The binder covers a largely apolar patch on the target, Ribonuclease VapC from Halobacteria, where leucine, methionine, valine and alanine side chains lie exposed among arginines, lysines and a few acids. VapC proteins are typically the toxin half of toxin–antitoxin pairs. Nothing described here has been measured at the bench: the structures and the effect of every edit are computed predictions.

Target sequence: MRVFLDTNVFVAAVTSEAEHGPVAVELLDEDHEFVTSLLNLMEMRTVLTKKRRLETERADGIEDEVRSGVEVVVPDASDLRDANALQRETYLYPMGCVILACADGCDATLASFDAELVENGAVTPQSVVED
Starting binder sequence: SSEERREELLATATRLIEELVKENDVDPDFVEIVAHLMAIADEIPEEVALDFLEEVLEDNDVSPEVTEAIRSVVRDFFEEVQ

This is the structural model for those sequences.
Amino acid sequence: MRVFLDTNVFVAAVTSEAEHGPVAVELLDEDHEFVTSLLNLMEMRTVLTKKRRLETERADGIEDEVRSGVEVVVPDASDLRDANALQRETYLYPMGCVILACADGCDATLASFDAELVENGAVTPQSVVED
Amino acid sequence: SSEERREELLATATRLIEELVKENDVDPDFVEIVAHLMAIADEIPEEVALDFLEEVLEDNDVSPEVTEAIRSVVRDFFEEVQ
């Protein structure tokens, strides 16, 4: 299937998070068409270097690995219009609306550990690996 | 032509964004994001573009001063091309 990866999937896998790390690694090892947005990569870079304190060279290597296996997109005009509509219709935070709209715009299922995204149309990584 | 004028305005605005990003140690990928927004200016309302820009800059811990400077360049571009 086409699976759009939220930032928290990459971070869980790379930092070996106790709860989410194993399922994130399992999802990434499955044979899917993986997609993410440039916004997600920018957030990953920030999380890895600023919050998880990885050295810049290691974070760069991780990003290179992601880019080699994951298609990277930028939200187009229709995605931004749809995100704005979602923001008016739901209580979902603005960047969540953008990510959901972007995933829908490239015909991908958004996989995320974020409960608010799952409540608004994303699926958990666990639900993807159990299929 | 109006296409040539639009391309010249886009190039000029993009160089201003490059300078702001470099001078303020903002993630250089913001140049691509902002240039993309300006390139699709005839496809989205100005308000939608500016709201998106503010949210993405805030999510990446860009200061309010730098955010307003970047937003001002984008706003001026939208108003020049419409």
């Amino acid at each position: 299937m086409r699976v759009f990866l939220d930032t928290n999937v990459f971070v869980a896998a790379v930092t070996s998070e106790a709860e989410h790390g194993p399922v994130a690694v399992e999802l990434l090892d499955e044979d899917h068409e993986f997609v993410t947005s440039l916004l997600n990569l920018m957030e990953m870079r920030t999380v890895l270097t600023k919050k998880r304190r990885l050295e810049t060279e290691r974070a760069d290597g991780i990003e290179d690995e992601v880019r080699s296996g994951v298609e990277v997109v930028v939200p187009d005009a229709s995605d931004l219009r749809d995100a704005n509509a979602l923001q008016r219709e739901t209580y979902l935070y603005p960047m969540g609306c953008v990510i959901l709209a972007c995933a829908d715009g490239c015909d991908a299922t958004l996989a995320s550990f974020d409960a608010e995204l799952v409540e608004n149309g994303a699926v958990t990584p666990q639900s993807v690996v159990e299929d | 032509s109006s296409e040539e004028r639009r391309e010249e305005l886009l190039a000029t605005a993009t160089r201003l964004i490059e300078e702001l990003v470099k001078e303020n140690d903002v993630d250089p990928d913001f140049v691509e994001i902002v240039a993309h927004l300006m390139a699709i200016a005839d496809e989205i309302p100005e308000e939608v573009a500016l709201d998106f820009l503010e949210e993405v800059l805030e999510d990446n811990d860009v200061s309010p001063e730098v955010t307003e400077a970047i937003r001002s360049v984008v706003r001026d571009f939208f108003e020049e091309v419409q």

The starting binder, a minibinder, uses its second and third helices and the loops beside them. On helix 2, the binder's Phe30 and Ile33 pack around the target's Met42, with Ile33 also reaching target Leu38 and Leu39, while Ile40 and Glu43 sit against target Ala77. On helix 3, Phe52 packs on target Leu39, Leu80 and Val98, and Val56 on target Leu39 and Met95. At the edge, binder Asp27 and Asp29 form salt bridges with target Arg45.

The first variant carries F30W, F52L and V56L, and is predicted to be deleterious. Trp30 keeps the contact with target Met42 and adds target Leu39. Leu52, however, holds only target Leu80, where Phe52 also touches target Leu39 and Val98. Leu56 gives up target Leu39 for Val98 while staying on Met95. The loss of the broad aromatic ring at 52 is a plausible contributor, though the three edits cannot be separated. The starting design remains the parent.

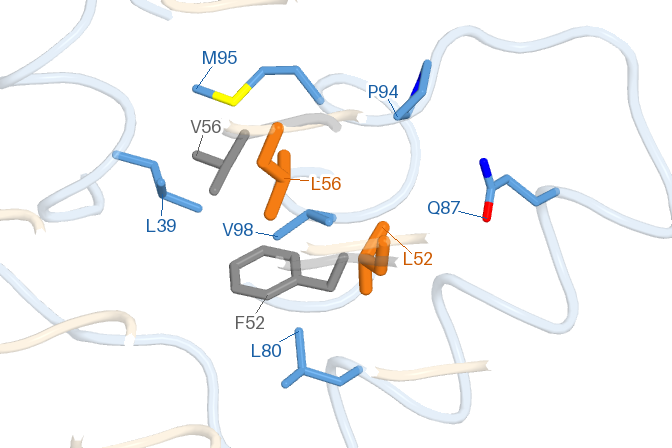
Close-up of F52L and V56L, with the old side chains gray, the new ones orange and the target's residues blue, including Leu39, Leu80, Met95 and Val98. Each close-up shows one of several predicted models, with close polar atoms joined by dashes; the text counts only contacts that most of the models share.

The next variant combines I40V, E43N and D59N. It is far less likely to bind, by the model, and the parent stands. In the parent, Ile40 and Glu43 on helix 2 pack on target Ala77, the backbone at 43 hydrogen-bonds to target Arg81, and Asp59 near the end of helix 3 packs on target Met95. The variant's placement on the target is too uncertain for its new contacts to be read. These are modest changes in size, and the old contacts alone do not explain so large a drop.

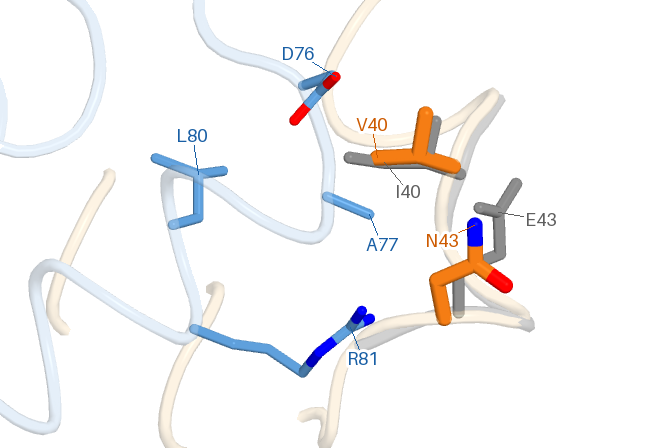
Close-up of I40V and E43N, with the variant laid onto the parent's pose, beside target Asp76, Ala77, Leu80 and Arg81.

With F30L, F52Y and D59M, the modelled interface improves greatly, and this variant becomes the parent. Leu30 still packs on target Met42, and Tyr52 keeps all three of the contacts made by Phe52. The clearest difference is at 59: Asp59 touches only target Met95, whereas Met59 packs on target Leu39, Glu43 and Met95. Exchanging a charge for a long apolar side chain here probably helps, but the edits arrive together and the share of each is unknown.

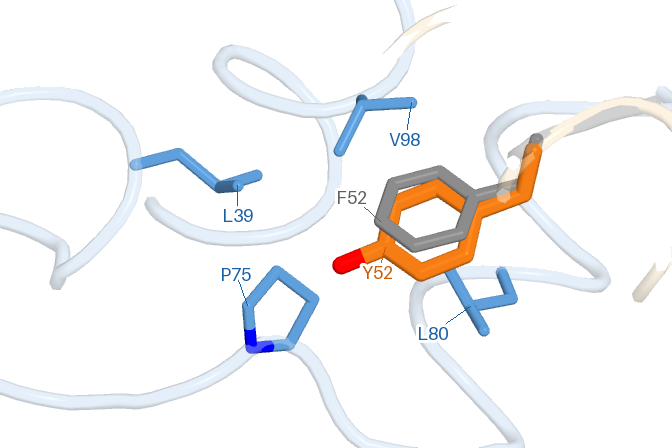
Close-up of F52Y, with target Leu39, Pro75, Leu80 and Val98.

D29E, I44H and Y52W come next, and are together predicted to be strongly deleterious; the parent is kept. In it, Asp29 on helix 2 pairs with target Arg45 and Arg67 despite lying near the like-charged target Glu63. Ile44, in the loop after helix 2, packs on target Ala77, and Tyr52 on target Leu39, Leu80 and Val98. No dependable arrangement emerges for the variant. One possible reason is I44H, which puts a more polar ring where an apolar chain meets an alanine.

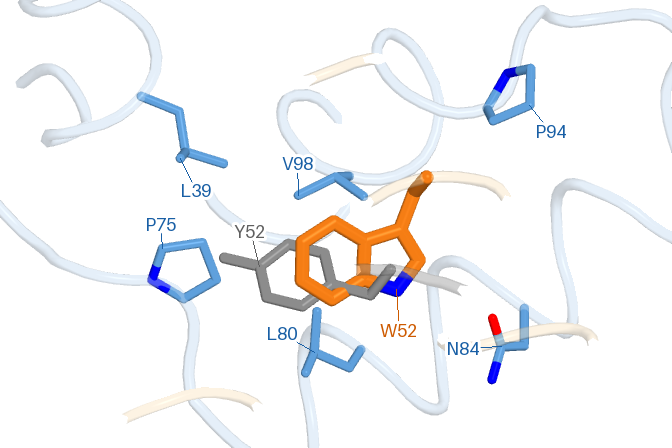
Close-up of Y52W, with target Leu39, Pro75, Leu80, Asn84, Pro94 and Val98.

In the variant with L30N, I40T and E43L, all on helix 2, predicted binding is greatly reduced, and the parent is unchanged. Thr40 and Leu43 both still pack on target Ala77, but the backbone hydrogen bond from position 43 to target Arg81 is gone. Asn30 makes only marginal contact with target Met42, which Leu30 packs against. A polar amide is likely a poorer partner for methionine than leucine is, although this one contact cannot be given the whole loss.

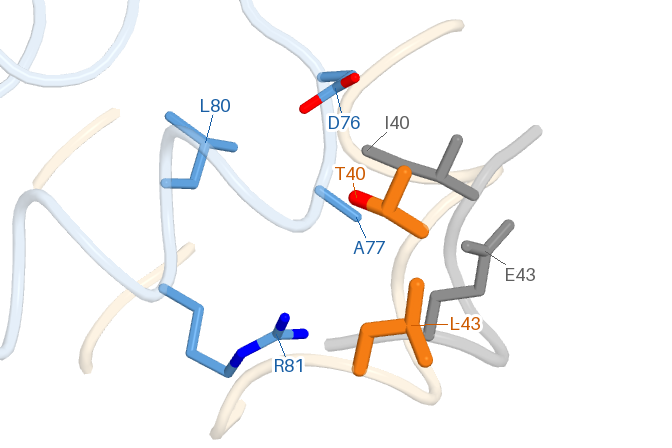
Close-up of I40T and E43L, with target Asp76, Ala77, Leu80 and Arg81.

The variant with D27E, I33T and L37A is much less likely to bind, by the model, so the parent holds. Asp27, in the loop before helix 2, packs on target Met42 and pairs with target Arg45. Ile33 is the most connected of the three, lying against target Leu38, Leu39, Met42 and Val74, while Leu37 only grazes target Leu80. The variant's own contacts cannot be read with confidence. Threonine is smaller and more polar than isoleucine, which may suit this apolar cluster less well.

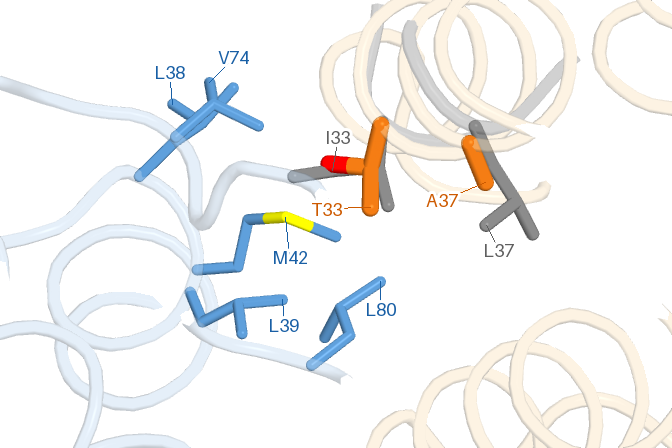
Close-up of I33T and L37A, with the variant laid onto the parent's pose, beside target Leu38, Leu39, Met42, Val74 and Leu80.

L30V, I33F, L37W and Y52S are tried together, and the modelled interface deteriorates sharply; the parent stays. Val30 keeps target Met42, but Phe33 loses target Leu38 and Val74. Trp37 gains something: it packs on target Leu80, and its side chain hydrogen-bonds to the backbone of target Pro75. Ser52 is left with a faint contact to target Val98 in place of tyrosine's three partners. Serine is probably too small to fill that site, and the gain at 37 does not offset the combined losses.

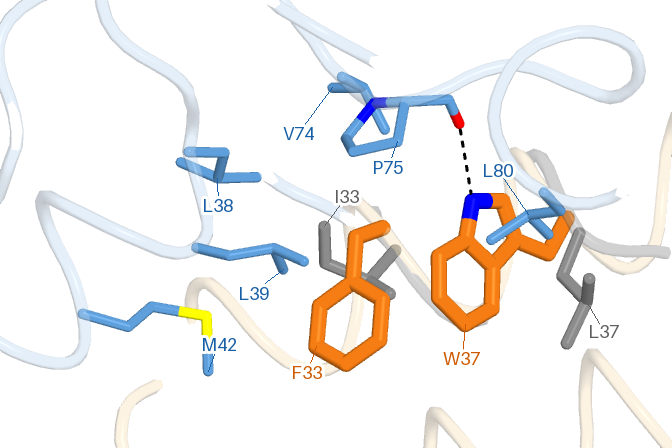
Close-up of I33F and L37W, with target Leu38, Leu39, Met42, Val74, Pro75 and Leu80.

Next are L37I, E43D, Y52F and N60R. The combination is predicted to be highly deleterious, leaving the parent in place, even though several contacts look sound. Phe52 retains target Leu39, Leu80 and Val98. Arg60, at the end of helix 3, packs on target Met42 and hydrogen-bonds to its backbone and to target Thr46, where Asn60 makes only slight contact. Against this, Asp43 no longer packs on target Ala77, and Asp29 loses its salt bridge with target Arg45. Those losses may contribute, but the contacts do not account for the size of the fall.

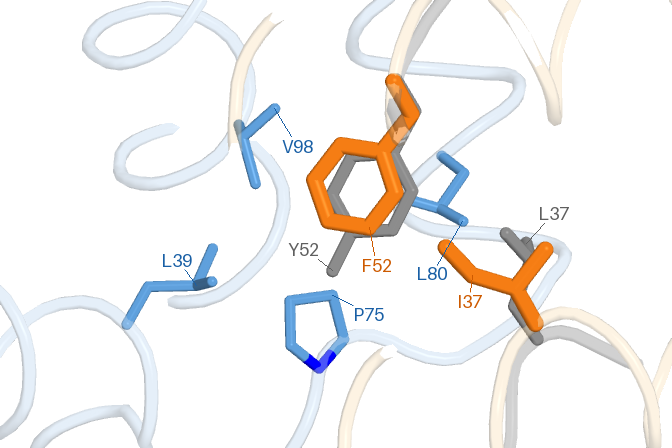
Close-up of L37I and Y52F, with target Leu39, Pro75, Leu80 and Val98.

For I40R, E43Q, I44A and D61N, predicted binding is again greatly reduced, and the parent carries on. Ile40, Glu43 and Ile44 all pack on target Ala77 in the parent, and Asp61, in the loop after helix 3, lies loosely near target Thr46 and Lys50. The variant yields no reliable interface to compare. Placing a charged arginine at 40, where isoleucine meets alanine, is a likely source of trouble, though not a proven one.

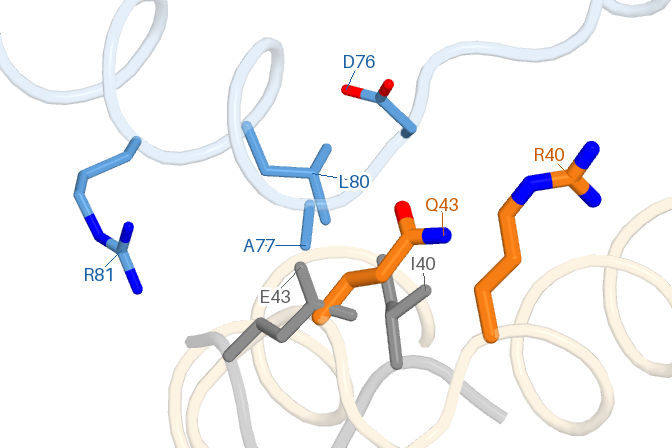
Close-up of I40R and E43Q, with target Asp76, Ala77, Leu80 and Arg81.

The variant with D27Q, H36M, E43F and V56F is predicted to be strongly deleterious, and the parent does not change. Asp27 pairs with target Arg45, His36 on helix 2 packs on target Val74 and Asp76, Glu43 sits on target Ala77, and Val56 on helix 3 packs on target Leu39. How the variant would sit on the target is unclear. Glutamine has no charge with which to pair with the arginine, which may be part of the cost.

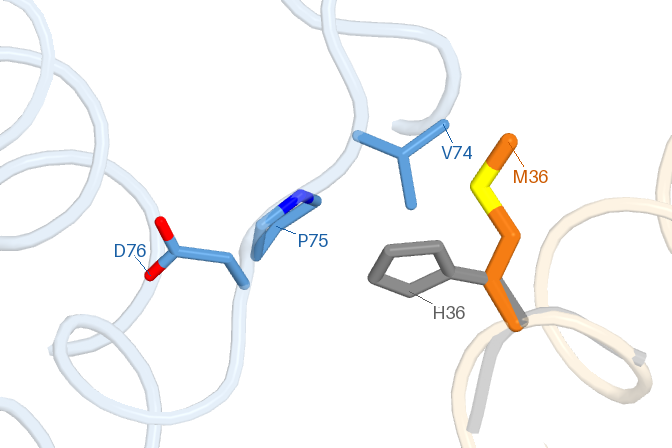
Close-up of H36M, with the variant laid onto the parent's pose, beside target Val74, Pro75 and Asp76.

With I33W, I44F, E55F and N60L, predicted binding is essentially unchanged, and the parent is retained. Contacts are nonetheless rearranged. Trp33 gives up target Leu38 but reaches Pro75 and Leu80, and Phe44 adds target Leu80 and Arg81 to Ala77. Phe55, on helix 3, extends from target Pro94 to Met95 and Val98. Leu60 packs on target Met42, and its backbone hydrogen-bonds to target Lys50. Meanwhile Leu30 loses target Met42 and Tyr52 loses Leu39. The new apolar contacts are perhaps offset by these losses.

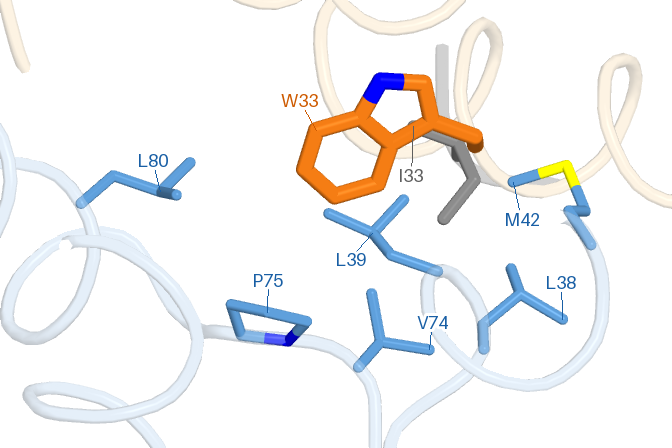
Close-up of I33W, with target Leu38, Leu39, Met42, Val74, Pro75 and Leu80.

D27V, L30Y and E55W form the next variant, which is far less likely to bind, by the model; the parent persists. The old contacts are Asp27 with target Met42 and Arg45, Leu30 with target Met42, and Glu55 with target Pro94. No trustworthy placement is available for the replacements. Valine cannot form the salt bridge that Asp27 makes with Arg45, a plausible weakness, but the other two edits may matter as well.

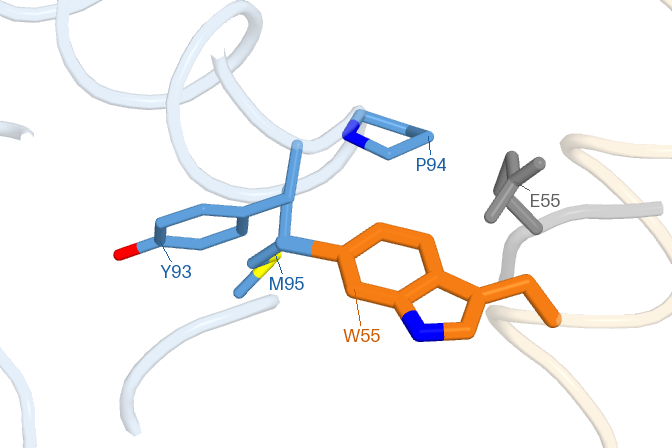
Close-up of E55W, with target Tyr93, Pro94 and Met95.

I33V, H36K, Y52F and E55D follow, and the modelled interface deteriorates greatly, so the parent remains. Val33 keeps target Leu39 and Met42 but not Leu38 or Val74. Lys36 keeps Val74 but not Asp76. Phe52 holds all three of tyrosine's partners, and Asp55 stays on target Pro94 while its side chain hydrogen-bonds to the backbone of Met95. Glu43 even gains a salt bridge with target Arg81, while Asp29 loses its own with Arg67. The contacts do not explain a fall this large.

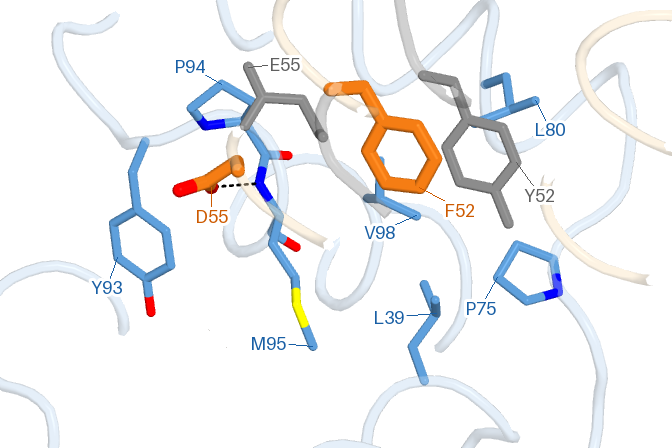
Close-up of Y52F and E55D, with target Leu39, Pro75, Leu80, Tyr93, Pro94, Met95 and Val98.

The variant with D29N, L30R, I33L and I44P is predicted to be strongly deleterious, and the parent is kept. Asp29 pairs with target Arg45 and Arg67, Leu30 packs on Met42, Ile33 joins the leucine and methionine cluster, and Ile44 rests on Ala77. The variant's contacts cannot be assigned with confidence. L30R replaces an apolar chain with a charged one beside methionine, which is one reasonable explanation among several.

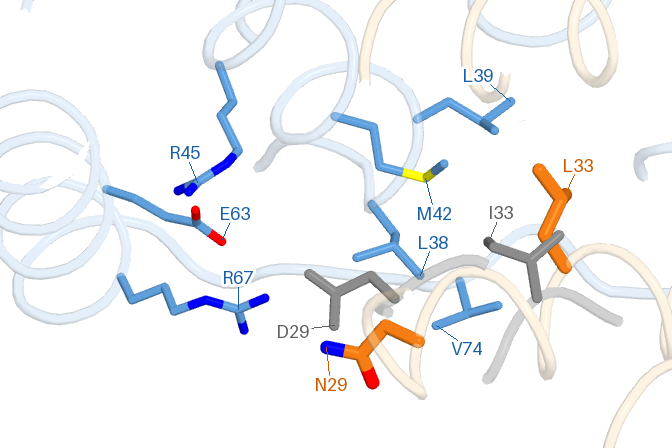
Close-up of D29N and I33L, with target Leu38, Leu39, Met42, Arg45, Glu63, Arg67 and Val74.

I40E, I44W, V48Y and Y52E are combined next, with predicted binding greatly reduced and the parent unaltered. Ile40 and Ile44 pack on target Ala77, Val48 at the start of helix 3 on target Asn84, and Tyr52 on target Leu39, Leu80 and Val98. The predicted complex is too uncertain to show what replaces them. Two of the edits set a negative charge against apolar target residues, which is probably unfavorable.

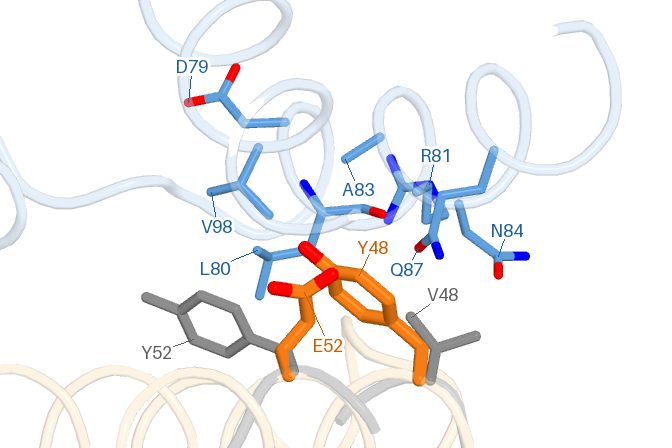
Close-up of V48Y and Y52E, with the variant laid onto the parent's pose, beside target residues including Leu80, Arg81, Asn84 and Val98.

I33V and H36K return, now with N60I and D61E, and this variant is predicted to be beneficial by a clear margin. It becomes the new parent. Val33 keeps target Leu38, Leu39 and Met42, losing only Val74, which Lys36 still covers. Ile60 packs on target Met42, and its backbone hydrogen-bonds to Lys50, where Asn60 has little contact. Glu61 packs on target Thr46 and forms a salt bridge with Lys51. The added apolar contact and charge pairing probably help, though the edits are not tested singly.

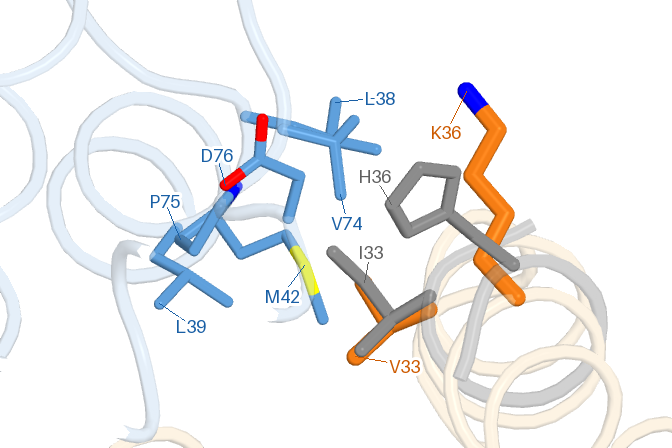
Close-up of I33V and H36K, with target Leu38, Leu39, Met42, Val74, Pro75 and Asp76.

Measured against this new parent, the variant with E7Q, D25G, E32I and I44V is predicted to be neutral, and the parent stays. Positions 7 and 25, on helix 1 and in the following loop, have no steady contact with the target before or after. Ile32 on helix 2 still packs on target Leu38, as Glu32 does, and Val44 still packs on target Ala77. The preserved contacts are consistent with the flat result; valine is simply a slightly smaller apolar chain than isoleucine.

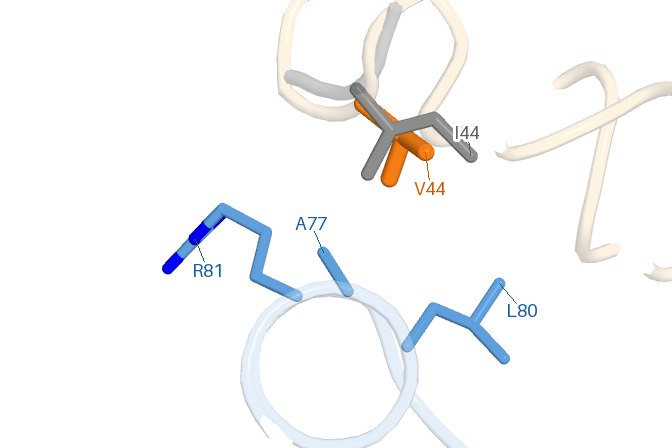
Close-up of I44V, with target Ala77, Leu80 and Arg81.

D29S, E55T and E61D also leave predicted binding about the same, and the parent is not replaced. Ser29 keeps target Leu38 and Met42 but gives up the salt bridges with Arg45 and Arg67, along with the nearness of like charge to Glu63. Thr55 packs on target Pro94 and adds Met95. Asp61 loses the salt bridge with Lys51 and only brushes Lys50. Losing attraction and repulsion together at 29 may partly balance out, but the contacts do not settle it.

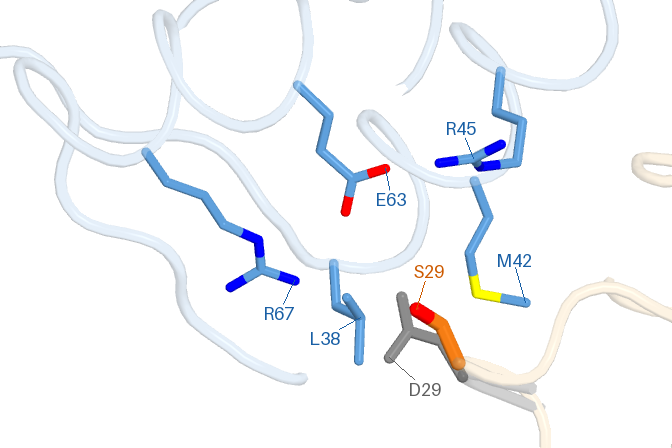
Close-up of D29S, with target Leu38, Met42, Arg45, Glu63 and Arg67.

The best design overall is therefore the variant that introduced I33V, H36K, N60I and D61E on top of F30L, F52Y and D59M. Its predicted binding is much better than that of the starting design.

Final binder sequence: SSEERREELLATATRLIEELVKENDVDPDLVEVVAKLMAIADEIPEEVALDYLEEVLEMIEVSPEVTEAIRSVVRDFFEEVQ

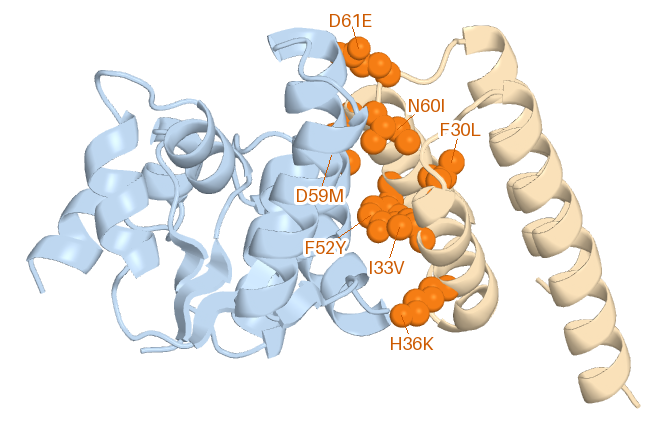
The whole final complex, with the target pale blue, the binder pale orange and the side chains that differ from the start shown as orange spheres.

The predictions favor a binder that matches this target's apolar patch with apolar side chains and keeps its charges at the rim. At position 52, tyrosine is the preferred choice against target Leu39, Leu80 and Val98; leucine, tryptophan, serine, glutamate and phenylalanine replacements all appear only in variants that lose, though always with other edits. Leucine at 30 suits target Met42, and methionine at 59 spans Leu39 and Met95. At 60, isoleucine or leucine supplies contact with Met42.

Position 33 favors valine or isoleucine and tolerates tryptophan in one combination, while threonine, phenylalanine and leucine occur only in losing ones. Lysine at 36 covers Val74 in the best design, yet it also appears in a much poorer variant, so its benefit depends on context or is small.

Facing target Ala77, isoleucine at 40 and glutamate at 43 are the safest choices, since every variant that changes either one loses. Position 44 accepts valine or phenylalanine in neutral combinations. Aspartate at 27 pairs with target Arg45, and its replacements, even glutamate, occur only in losing variants. An acid at 61 faces target Lys50 and Lys51, with aspartate and glutamate seemingly interchangeable. Positions 29 and 55 look more forgiving: serine and threonine there are neutral together.

What the predictions advise against is placing charged or strongly polar groups at 30, 40 or 52, shrinking the side chain at 52, and judging a variant by its contacts alone, because some with well-kept contacts still fare much worse. Most edits are tested in groups, so these preferences are guides for further design rather than settled rules.